Recognition of an acidic loop on a CASTOR ACT domain-containing protein

A glutamate in a loop rich in acidic side chains marks the site considered here, on a CASTOR ACT domain-containing protein from Sphingomonadaceae. The binder is an antibody Fv with a heavy chain (HC) and a light chain (LC). All structures are predicted, and every change in binding is computed from them rather than measured.

Target sequence: MPGESELATLLRDLKPMLAEEEHGFVTIPIGSGWPQGLVPVATFAETEGASVIALSSILDGIGLEYEEGWAKITIGATSALSAVGLTAKIAAALAETGISANIVAAYHHDHVFVPWARRDEAMAVLENLSKVQE

Starting design: VH: EVKLVESGGGLVQPGGSLKLSCAASGITFSEYSMSWVRQTPEKRLEWVAYIRKTGRRKYYPDTVKGRFTISRDNAKNSLYLQMSSLRSEDTAMYYCARAIPYYGASMNFDVWGAGTTVTVSS VL: DIQMTQSPSSLSASLGGKVTITCKASQDIGNWLAWYQHKPGKGPRLLIQYTSNLQPDIPSRFTGSGSGRDYSFSISNLEPEDIAIYYCLQTNKFRTFGGGTQLEIK

The predicted pose of the binder on its target:
């Protein structure tokens, strides 16, 4: 569309996709070995150790203690890591409905982690966000 | 002061049922995953049940799966173990144990009760 | 299932001496190993996590080491209060205790 901002284009083509499986968050303390069988969805190095997001099925199969109850929504629109405003709009829209969000800006896509129990509401919020940009 | 107190142990016949309770005090109980661990007469330690802080996820070893049910009532700061189809090899001292949440992937137990004895004998 | 073989099953040692207990896992457990002390009439007490990390208020004469499948636990400067059963616990995949080691002071 002529005259549209880069942000408006990204929002119009947001294409949120809800992963079928529940995810969990776990920390692997500094100085610890990597648990055998842990296949991460994401990792982040922190002073305390590795922060890890993984499928609940993987975490349960190992028997790890973790923070349960997270759904992953992948933002189908591809964006540059430096794209202005997209993360802010997504976070604001979810916050307006009281939905907690943890956003991971990966190389190809943003991924949004929301409470599993509210995953359908979160999808509706993001789909509506795309709709109002038309 | 954190304290865990088990109760409900006793003598029961093979095939019978028993419900153990654990009362917690001095903690915000709902923030901790909990476990039952038993010590056999041979002095072996065996974990027998584990429940996450929300109660949504429960785990058992194959030796008790289908016969034991762990549950919790966070409003009453209480942990339970419902045991059924009891066998002589279930004879043990049963301990209530609190999991250490801050060590994430590895689950160790930093607070234990003094135990309650279950004897399965005809 | 990960199996833990703990040895010896019993030990006798002199006050002020040193003892070493070993645990061998059936597979690599990546340092996810703990040591517990258990005295009659009480619940077990966690001493060491992650192979070598001493819990608060545990004296430094308790030490742990190892990697892969092979782990060791030592007590130096033995005191009468150290009479107990000691257990390793692997936490790499669920939980498996070693068979225990009864320590006596002669």
């Amino acid at each position: 569309m002529p005259g549209e901002s880069e942000l408006a284009t990204l929002l119009r083509d947001l294409k949120p996709m809800l992963a079928e499986e529940e995810h969990g968050f776990v920390t692997i303390p500094i100085g610890s070995g990597w648990p055998q069988g842990l296949v991460p969805v994401a990792t982040f190095a922190e002073t305390e150790g590795a922060s890890v997001i993984a499928l609940s099925s993987i975490l349960d199969g190992i028997g790890l203690e973790y923070e349960e109850g997270w759904a992953k929504i992948t933002i189908g629109a591809t964006s540059a890591l430096s794209a202005v405003g997209l993360t802010a709009k997504i976070a604001a829209a979810l916050a307006e409905t009281g939905i907690s969000a943890n956003i991971v800006a990966a190389y190809h896509h943003d991924h949004v982690f929301v409470p599993w129990a509210r995953r359908d509401e979160a999808m509706a919020v993001l789909e509506n966000l795309s709709k109002v940009q038309e | 002061e954190v304290k865990l107190v088990e109760s409900g142990g006793g003598l029961v016949q093979p095939g019978g049922s028993l419900k153990l309770s654990c009362a917690a005090s001095g903690i915000t109980f709902s923030e901790y995953s909990m476990s039952w661990v038993r010590q056999t007469p041979e002095k072996r330690l065996e974990w027998v049940a584990y429940i996450r802080k929300t109660g949504r996820r429960k785990y058992y070893p194959d030796t008790v799966k289908g016969r034991f049910t762990i549950s919790r009532d966070n409003a009453k700061n209480s942990l339970y173990l419902q045991m059924s189809s009891l066998r002589s090899e279930d004879t043990a001292m049963y301990y209530c144990a609190r999991a250490i949440p801050y060590y994430g992937a590895s689950m160790n137990f930093d607070v234990w009760g003094a135990g309650t004895t279950v004897t399965v004998s005809s | 299932d990960i199996q833990m073989t703990q040895s010896p099953s019993s030990l006798s040692a002199s006050l002020g001496g040193k003892v070493t207990i070993t645990c061998k896992a059936s597979q690599d457990i990546g340092n996810w190993l703990a040591w517990y002390q258990h005295k009659p009439g009480k619940g077990p007490r966690l001493l060491i996590q992650y192979t070598s990390n001493l819990q608060p208020d545990i004296p430094s004469r308790f030490t742990g080491s190892g990697s892969g499948r092979d782990y060791s636990f030592s007590i130096s400067n033995l005191e009468p209060e150290d009479i107990a059963i000691y257990y390793c616990l692997q936490t790499n995949k669920f939980r498996t205790f070693g068979g225990g080691t009864q320590l006596e002071i002669k």

Numbering is sequential along each chain. Binder residues carry HC or LC, and residues without a prefix belong to the target. The glutamate is Glu65, which initially forms hydrogen bonds with HC Ser33 and HC Tyr50 and a salt bridge with HC Arg52. Other basic HC residues pair with Glu22, Asp60, Glu67 and Glu68, while the LC meets the uncharged stretches around Gly33 and Ile62. This design is the first lead, and each mutant is built on and compared with the current lead.

The first mutant, HC Y59P, replaces a CDR-H2 tyrosine that lies against Asp60 and hydrogen-bonds to it. In its presence, predicted binding to the target appears diminished. No reliable pose emerges, but proline cannot supply the hydroxyl and may also strain the local backbone.

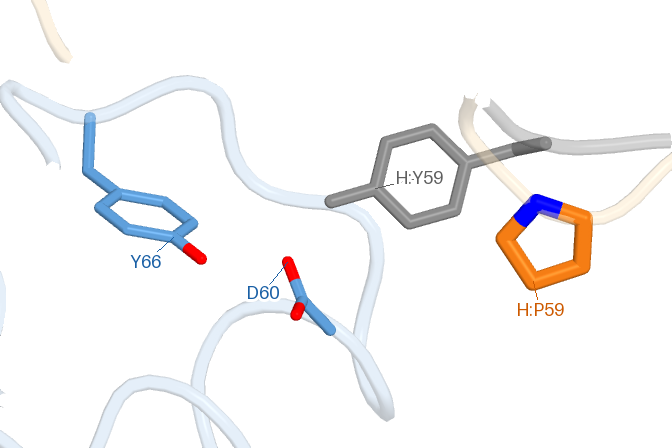
HC Y59P is shown near Asp60 and Tyr66, with the old side chain gray, the new one orange and target residues blue. Throughout, dashed lines are the polar contacts of just the one model drawn; the text counts only contacts that most of the models share.

HC M107R changes a CDR-H3 methionine resting against Glu65. The model says that it greatly weakens the interface. The complex cannot be placed with confidence, so the cause is uncertain. Despite the nearby carboxylate, this position may lack room for a bulky charged group.

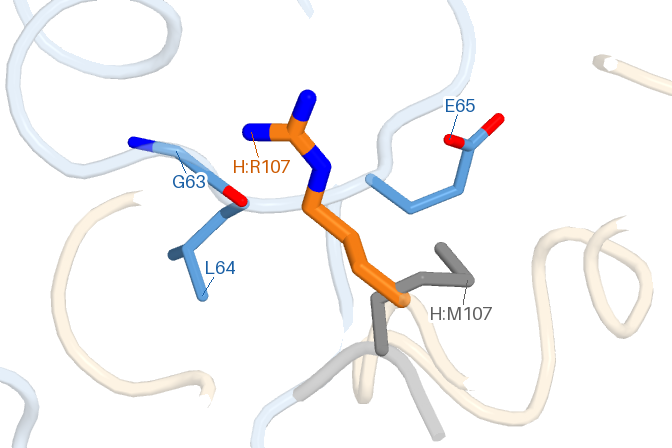
HC M107R is shown with Gly63, Leu64 and Glu65.

LC W32N/F94N exchanges two aromatic residues for amides. LC Trp32, in CDR-L1, covers Ile28, Ser32, Gly33 and Pro35 and hydrogen-bonds to the Gly33 backbone. LC Phe94, in CDR-L3, lies along Gly61 to Gly63 and makes a main-chain hydrogen bond with Ile62. This mutant's predicted engagement fades sharply. Its pose is unresolved, and lost packing surface at either position is a plausible cause.

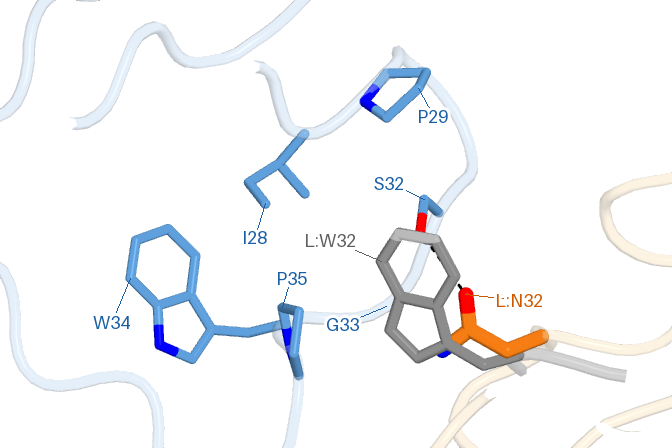
LC W32N is shown with Ile28, Pro29 and the loop from Ser32 to Pro35.

HC S106P/LC N92S alters a CDR-H3 serine with no persistent contact and a CDR-L3 asparagine that grazes Trp34, Pro35, Gln36 and Ile62. Grafting the pair onto the current lead improves its modelled grip, and both substitutions are carried forward. HC Pro106 sits against Ile62, while LC Ser92 remains peripheral. The pose shifts: Glu65 gives up its hydrogen bonds to HC Ser33 and HC Tyr50 and gains a salt bridge to HC Lys53 and contact with HC Pro101. Proline may stiffen the loop while adding nonpolar surface, although the two effects cannot be separated.

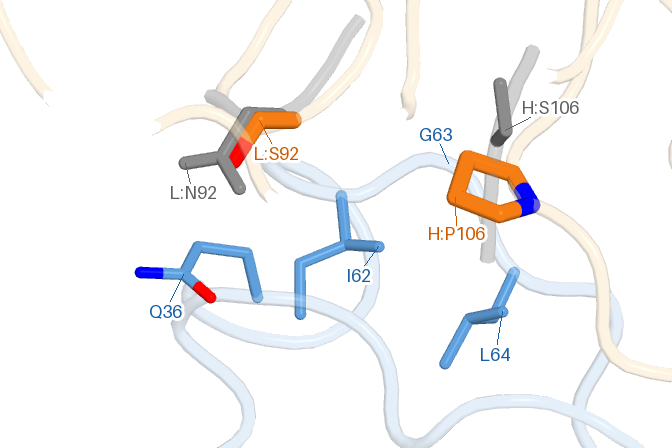
LC N92S and HC S106P are shown with Gln36 and Ile62 to Leu64, the old binder laid onto the new pose.

HC R57I/LC T91S replaces a CDR-H2 arginine that bridges Glu22 and Asp60 and leans on Ser56, along with a CDR-L3 threonine that brushes Ile62. Its predicted affinity comes out far behind that of the current lead. No dependable structure is available, but removing a positive charge from between two carboxylates seems the likelier cause.

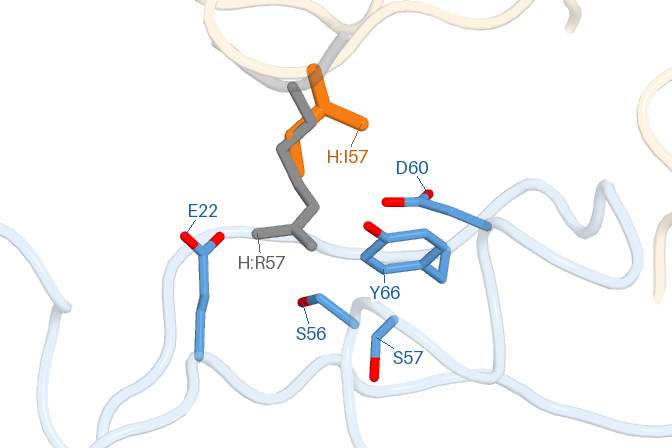
HC R57I is shown with Glu22, Ser56, Ser57, Asp60 and Tyr66.

LC Y50I changes a CDR-L2 tyrosine that now only skims Gly33. With isoleucine present, computed binding appears diminished. The new side chain barely reaches Pro29 and Ser32, and the binder moves, regaining polar contacts to Glu65 but parting HC Pro106 from Ile62. The penalty may stem from this rearrangement.

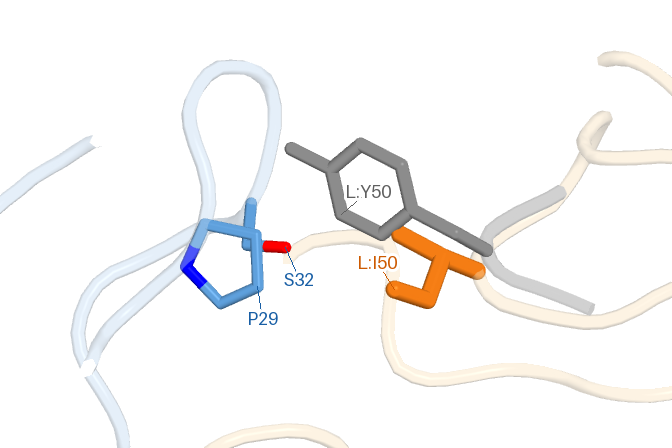
LC Y50I is shown with Pro29 and Ser32, the old binder laid onto the new pose.

LC R95Y replaces a CDR-L3 arginine that hydrogen-bonds to the Ile62 backbone. According to the model, the interface weakens severely. Tyrosine finds no lasting partner, and added HC contacts with Glu65 do not compensate. A flexible hydrogen-bond donor probably reaches this backbone where a rigid ring cannot.

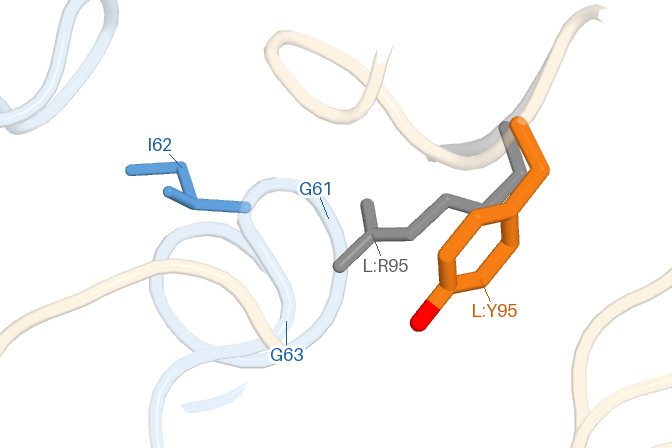
LC R95Y is shown with Gly61, Ile62 and Gly63.

HC A105W/LC W32T enlarges a CDR-H3 alanine lightly touching Gly63 and Leu64, and shortens the tryptophan now lying on Pro35 and Gln36. Engagement is expected to fade markedly. HC Trp105 settles against Ile28, Pro35 and Leu64, whereas LC Thr32 holds no steady contact. The new ring apparently cannot replace the old one, though it may carry a cost of its own.

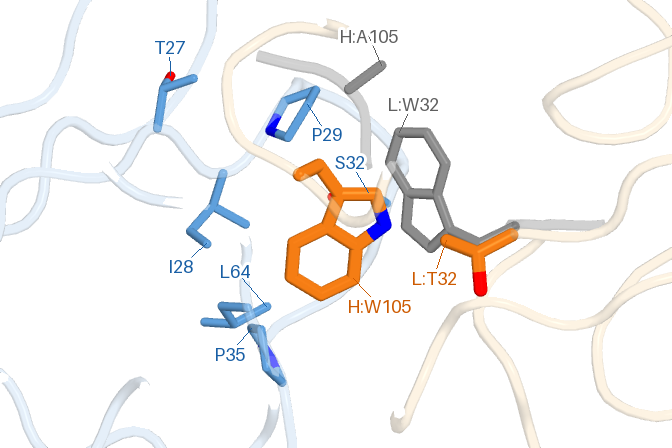
HC A105W and LC W32T are shown with Ile28, Pro29, Ser32, Pro35 and Leu64, the old binder laid onto the new pose.

HC R52N/T54S/G104L changes two loops. In CDR-H2, HC Arg52 pairs with Asp60 and Glu68 and bonds to the Tyr66 backbone, and HC Thr54 hydrogen-bonds to Glu68. In CDR-H3, HC Gly104 skirts Thr27 to Pro29, Pro35 and Leu64. Adding these substitutions tightens the predicted grip, and the mutant becomes the current lead. HC Asn52 and HC Ser54 both hydrogen-bond to Glu68, while HC Leu104 has no stable contact. In the shifted pose, HC Lys53 switches from Glu65 to Glu67 and HC Ser33 regains Glu65. Smaller donors may let CDR-H2 fit the acidic loop more closely, but no substitution is tested alone.

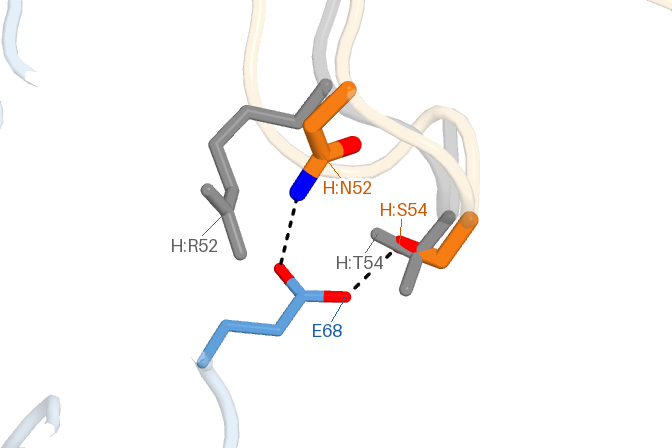
HC R52N and HC T54S are shown with Glu68, the old binder laid onto the new pose.

HC S33Y/N52R/Y59L replaces the CDR-H1 serine bonded to Glu65, the asparagine bonded to Glu68, and the tyrosine bonded to Asp60 and the Leu64 backbone. In their presence, modelled binding appears greatly diminished. No trustworthy pose results. Leucine lacks the tyrosine hydroxyl, as proline did, and the two larger side chains may crowd the loop.

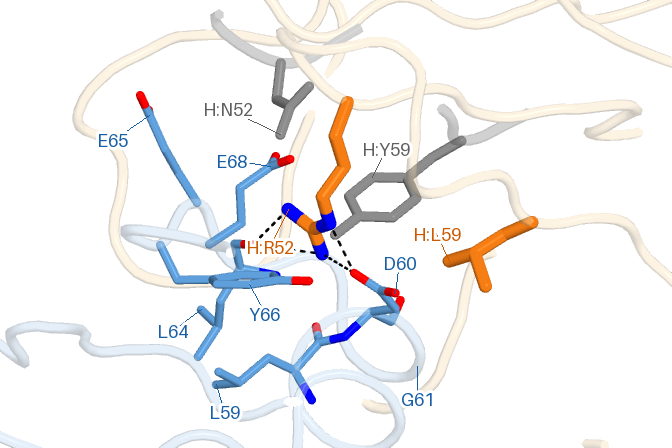
HC N52R and HC Y59L are shown with Asp60, Leu64, Glu65, Tyr66 and Glu68.

LC K93I changes a CDR-L3 lysine lying against Ile62. The model says that the interface stays about as strong, and the current lead is retained. Isoleucine only brushes Gly61 and Ile62, suggesting that the lysine's charge and packing contribute little.

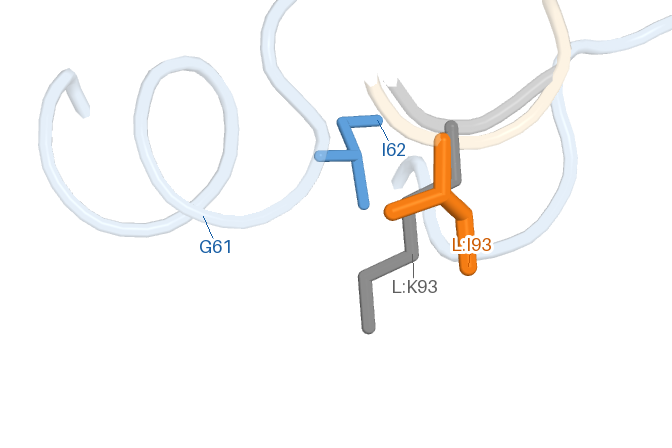
LC K93I is shown with Gly61 and Ile62.

HC Y102D/LC S92N/LC K93Y replaces a CDR-H3 tyrosine that covers Val26, Thr27 and Glu65 and hydrogen-bonds to Glu67, together with the serine near Gln36 and the lysine on Ile62. Predicted engagement falls steeply. LC Asn92 bonds to the Gln36 backbone and LC Tyr93 meets Gly61, but HC Asp102 disengages, and the altered pose separates HC Lys53 from Glu67. Trading a ring for a carboxylate beside an acidic loop is the most plausible liability.

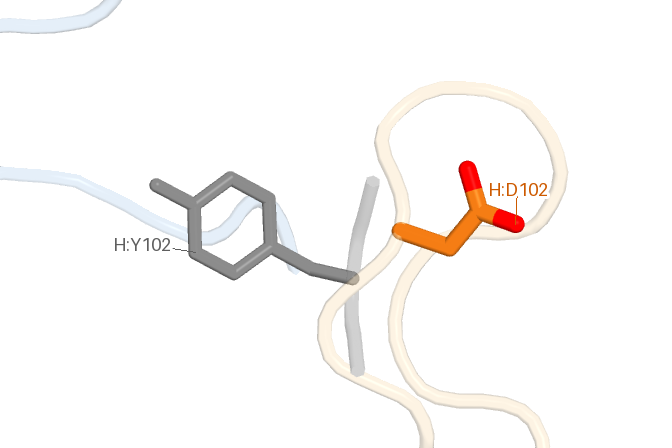
HC Y102D is shown with the old binder laid onto the new pose and no target residue close enough to draw.

LC F94M replaces the phenylalanine running along Gly61, Ile62 and Gly63. Grafted onto the current lead, it improves the computed grip and is kept. Methionine preserves the main-chain bond to Ile62 and rests on Gly63. LC Arg95 gains a hydrogen bond to the Gly63 backbone, while LC Lys93 eases off Ile62. A flexible nonpolar chain may let the two loops sit together more comfortably.

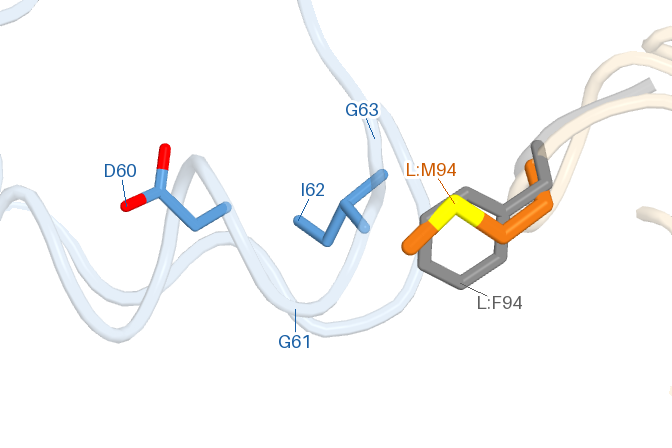
LC F94M is shown with Asp60, Gly61, Ile62 and Gly63.

HC Y50P changes the CDR-H2 tyrosine pressed against Glu65. Set against the current lead, its predicted affinity comes out far behind. Proline makes no lasting contact, HC Arg57 loses Tyr66 and Glu68, and HC Tyr59 loses its bond to Asp60. The spread of these losses suggests a disturbance across CDR-H2.

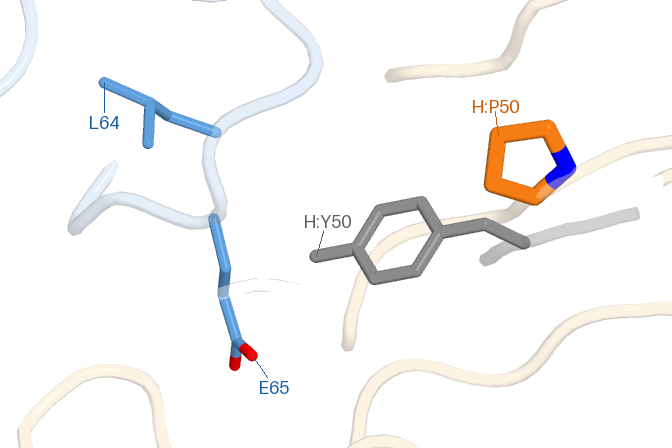
HC Y50P is shown with Leu64 and Glu65.

HC N52D/LC D28H/LC I29V alters the asparagine bonded to Glu68 and two CDR-L1 residues at the fringe of Gln36. With these substitutions, predicted binding appears much diminished. The new LC residues make little or no contact, and LC Tyr50 loses the hold it has acquired on Gly31 and Gly33. HC Asp52 places a negative charge beside Glu68, so repulsion probably contributes, though the LC changes may share responsibility.

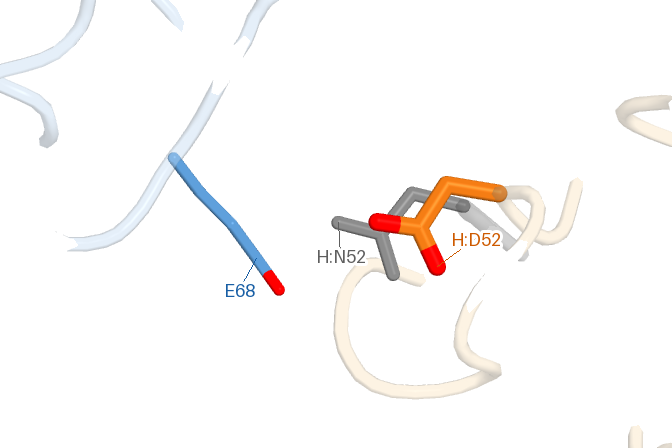
HC N52D is shown with Glu68.

HC A99Y/LC G30K/LC K93Q changes residues with only glancing contacts: a CDR-H3 alanine by Glu65, a CDR-L1 glycine by Gln36, and the lysine by Gly61 and Ile62. The model finds a much weaker interface. The replacements remain marginal, while LC Tyr50 slips off Gly33 and LC Asn53 loses a bond to the Gly31 backbone. These contacts do not readily explain so large an effect.

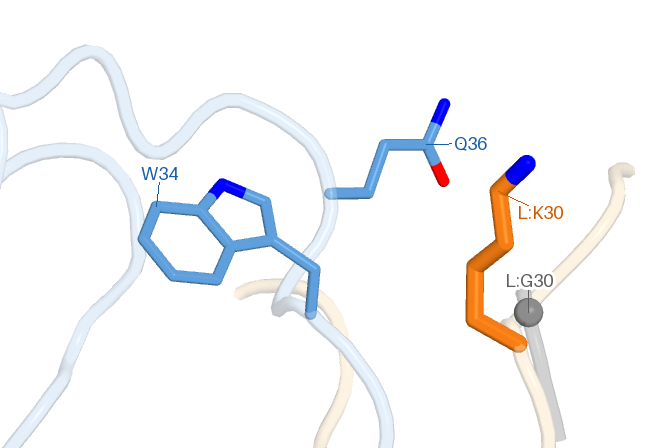
LC G30K is shown with Trp34 and Gln36.

The best design overall carries HC R52N/T54S/G104L/S106P and LC N92S/F94M. Its interface is modelled with confidence, and it is predicted to bind far better than the starting design.

Final design: VH: EVKLVESGGGLVQPGGSLKLSCAASGITFSEYSMSWVRQTPEKRLEWVAYINKSGRRKYYPDTVKGRFTISRDNAKNSLYLQMSSLRSEDTAMYYCARAIPYYLAPMNFDVWGAGTTVTVSS VL: DIQMTQSPSSLSASLGGKVTITCKASQDIGNWLAWYQHKPGKGPRLLIQYTSNLQPDIPSRFTGSGSGRDYSFSISNLEPEDIAIYYCLQTSKMRTFGGGTQLEIK

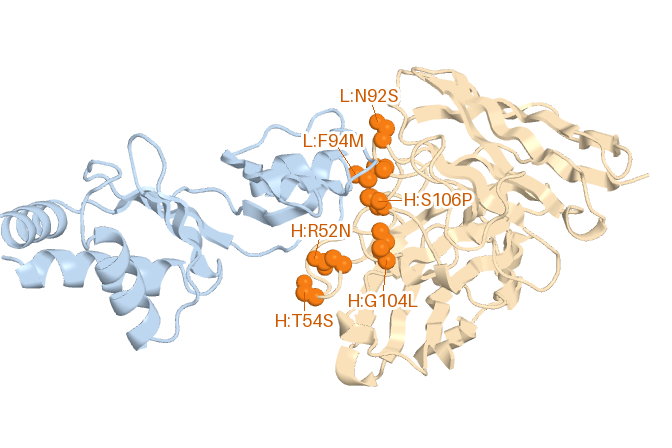
The final complex is shown with the target pale blue, the binder pale orange and side chains that differ from the start as orange spheres.

On the acidic part of the site, the predictions favor positive charges and hydrogen-bond donors. HC Lys53 pairs with Glu67, HC Arg56 and HC Arg57 share Glu22 and Glu68, and HC Arg57 and HC Tyr59 hold Asp60. Small neutral donors fill in, with HC Ser33 at Glu65 and HC Asn52 and HC Ser54 at Glu68. The rings of HC Tyr50 and HC Tyr102 lie against Glu65.

On the uncharged part, they favor nonpolar packing and hydrogen bonds to the target backbone. HC Pro106 ends up on Pro29, HC Met107 on Leu64, and LC Trp32 and LC Tyr50 along the loop from Gly31 to Pro35. The flexible LC Met94 and the donor LC Arg95 secure Ile62 and Gly63. The predictions argue against proline at HC positions 50 and 59, arginine at HC 107, isoleucine at LC 50 and tyrosine at LC 95. With less certainty, since the evidence comes from combined substitutions, they also discourage removing HC Arg57, shrinking LC Trp32 or placing carboxylates beside the acidic loop.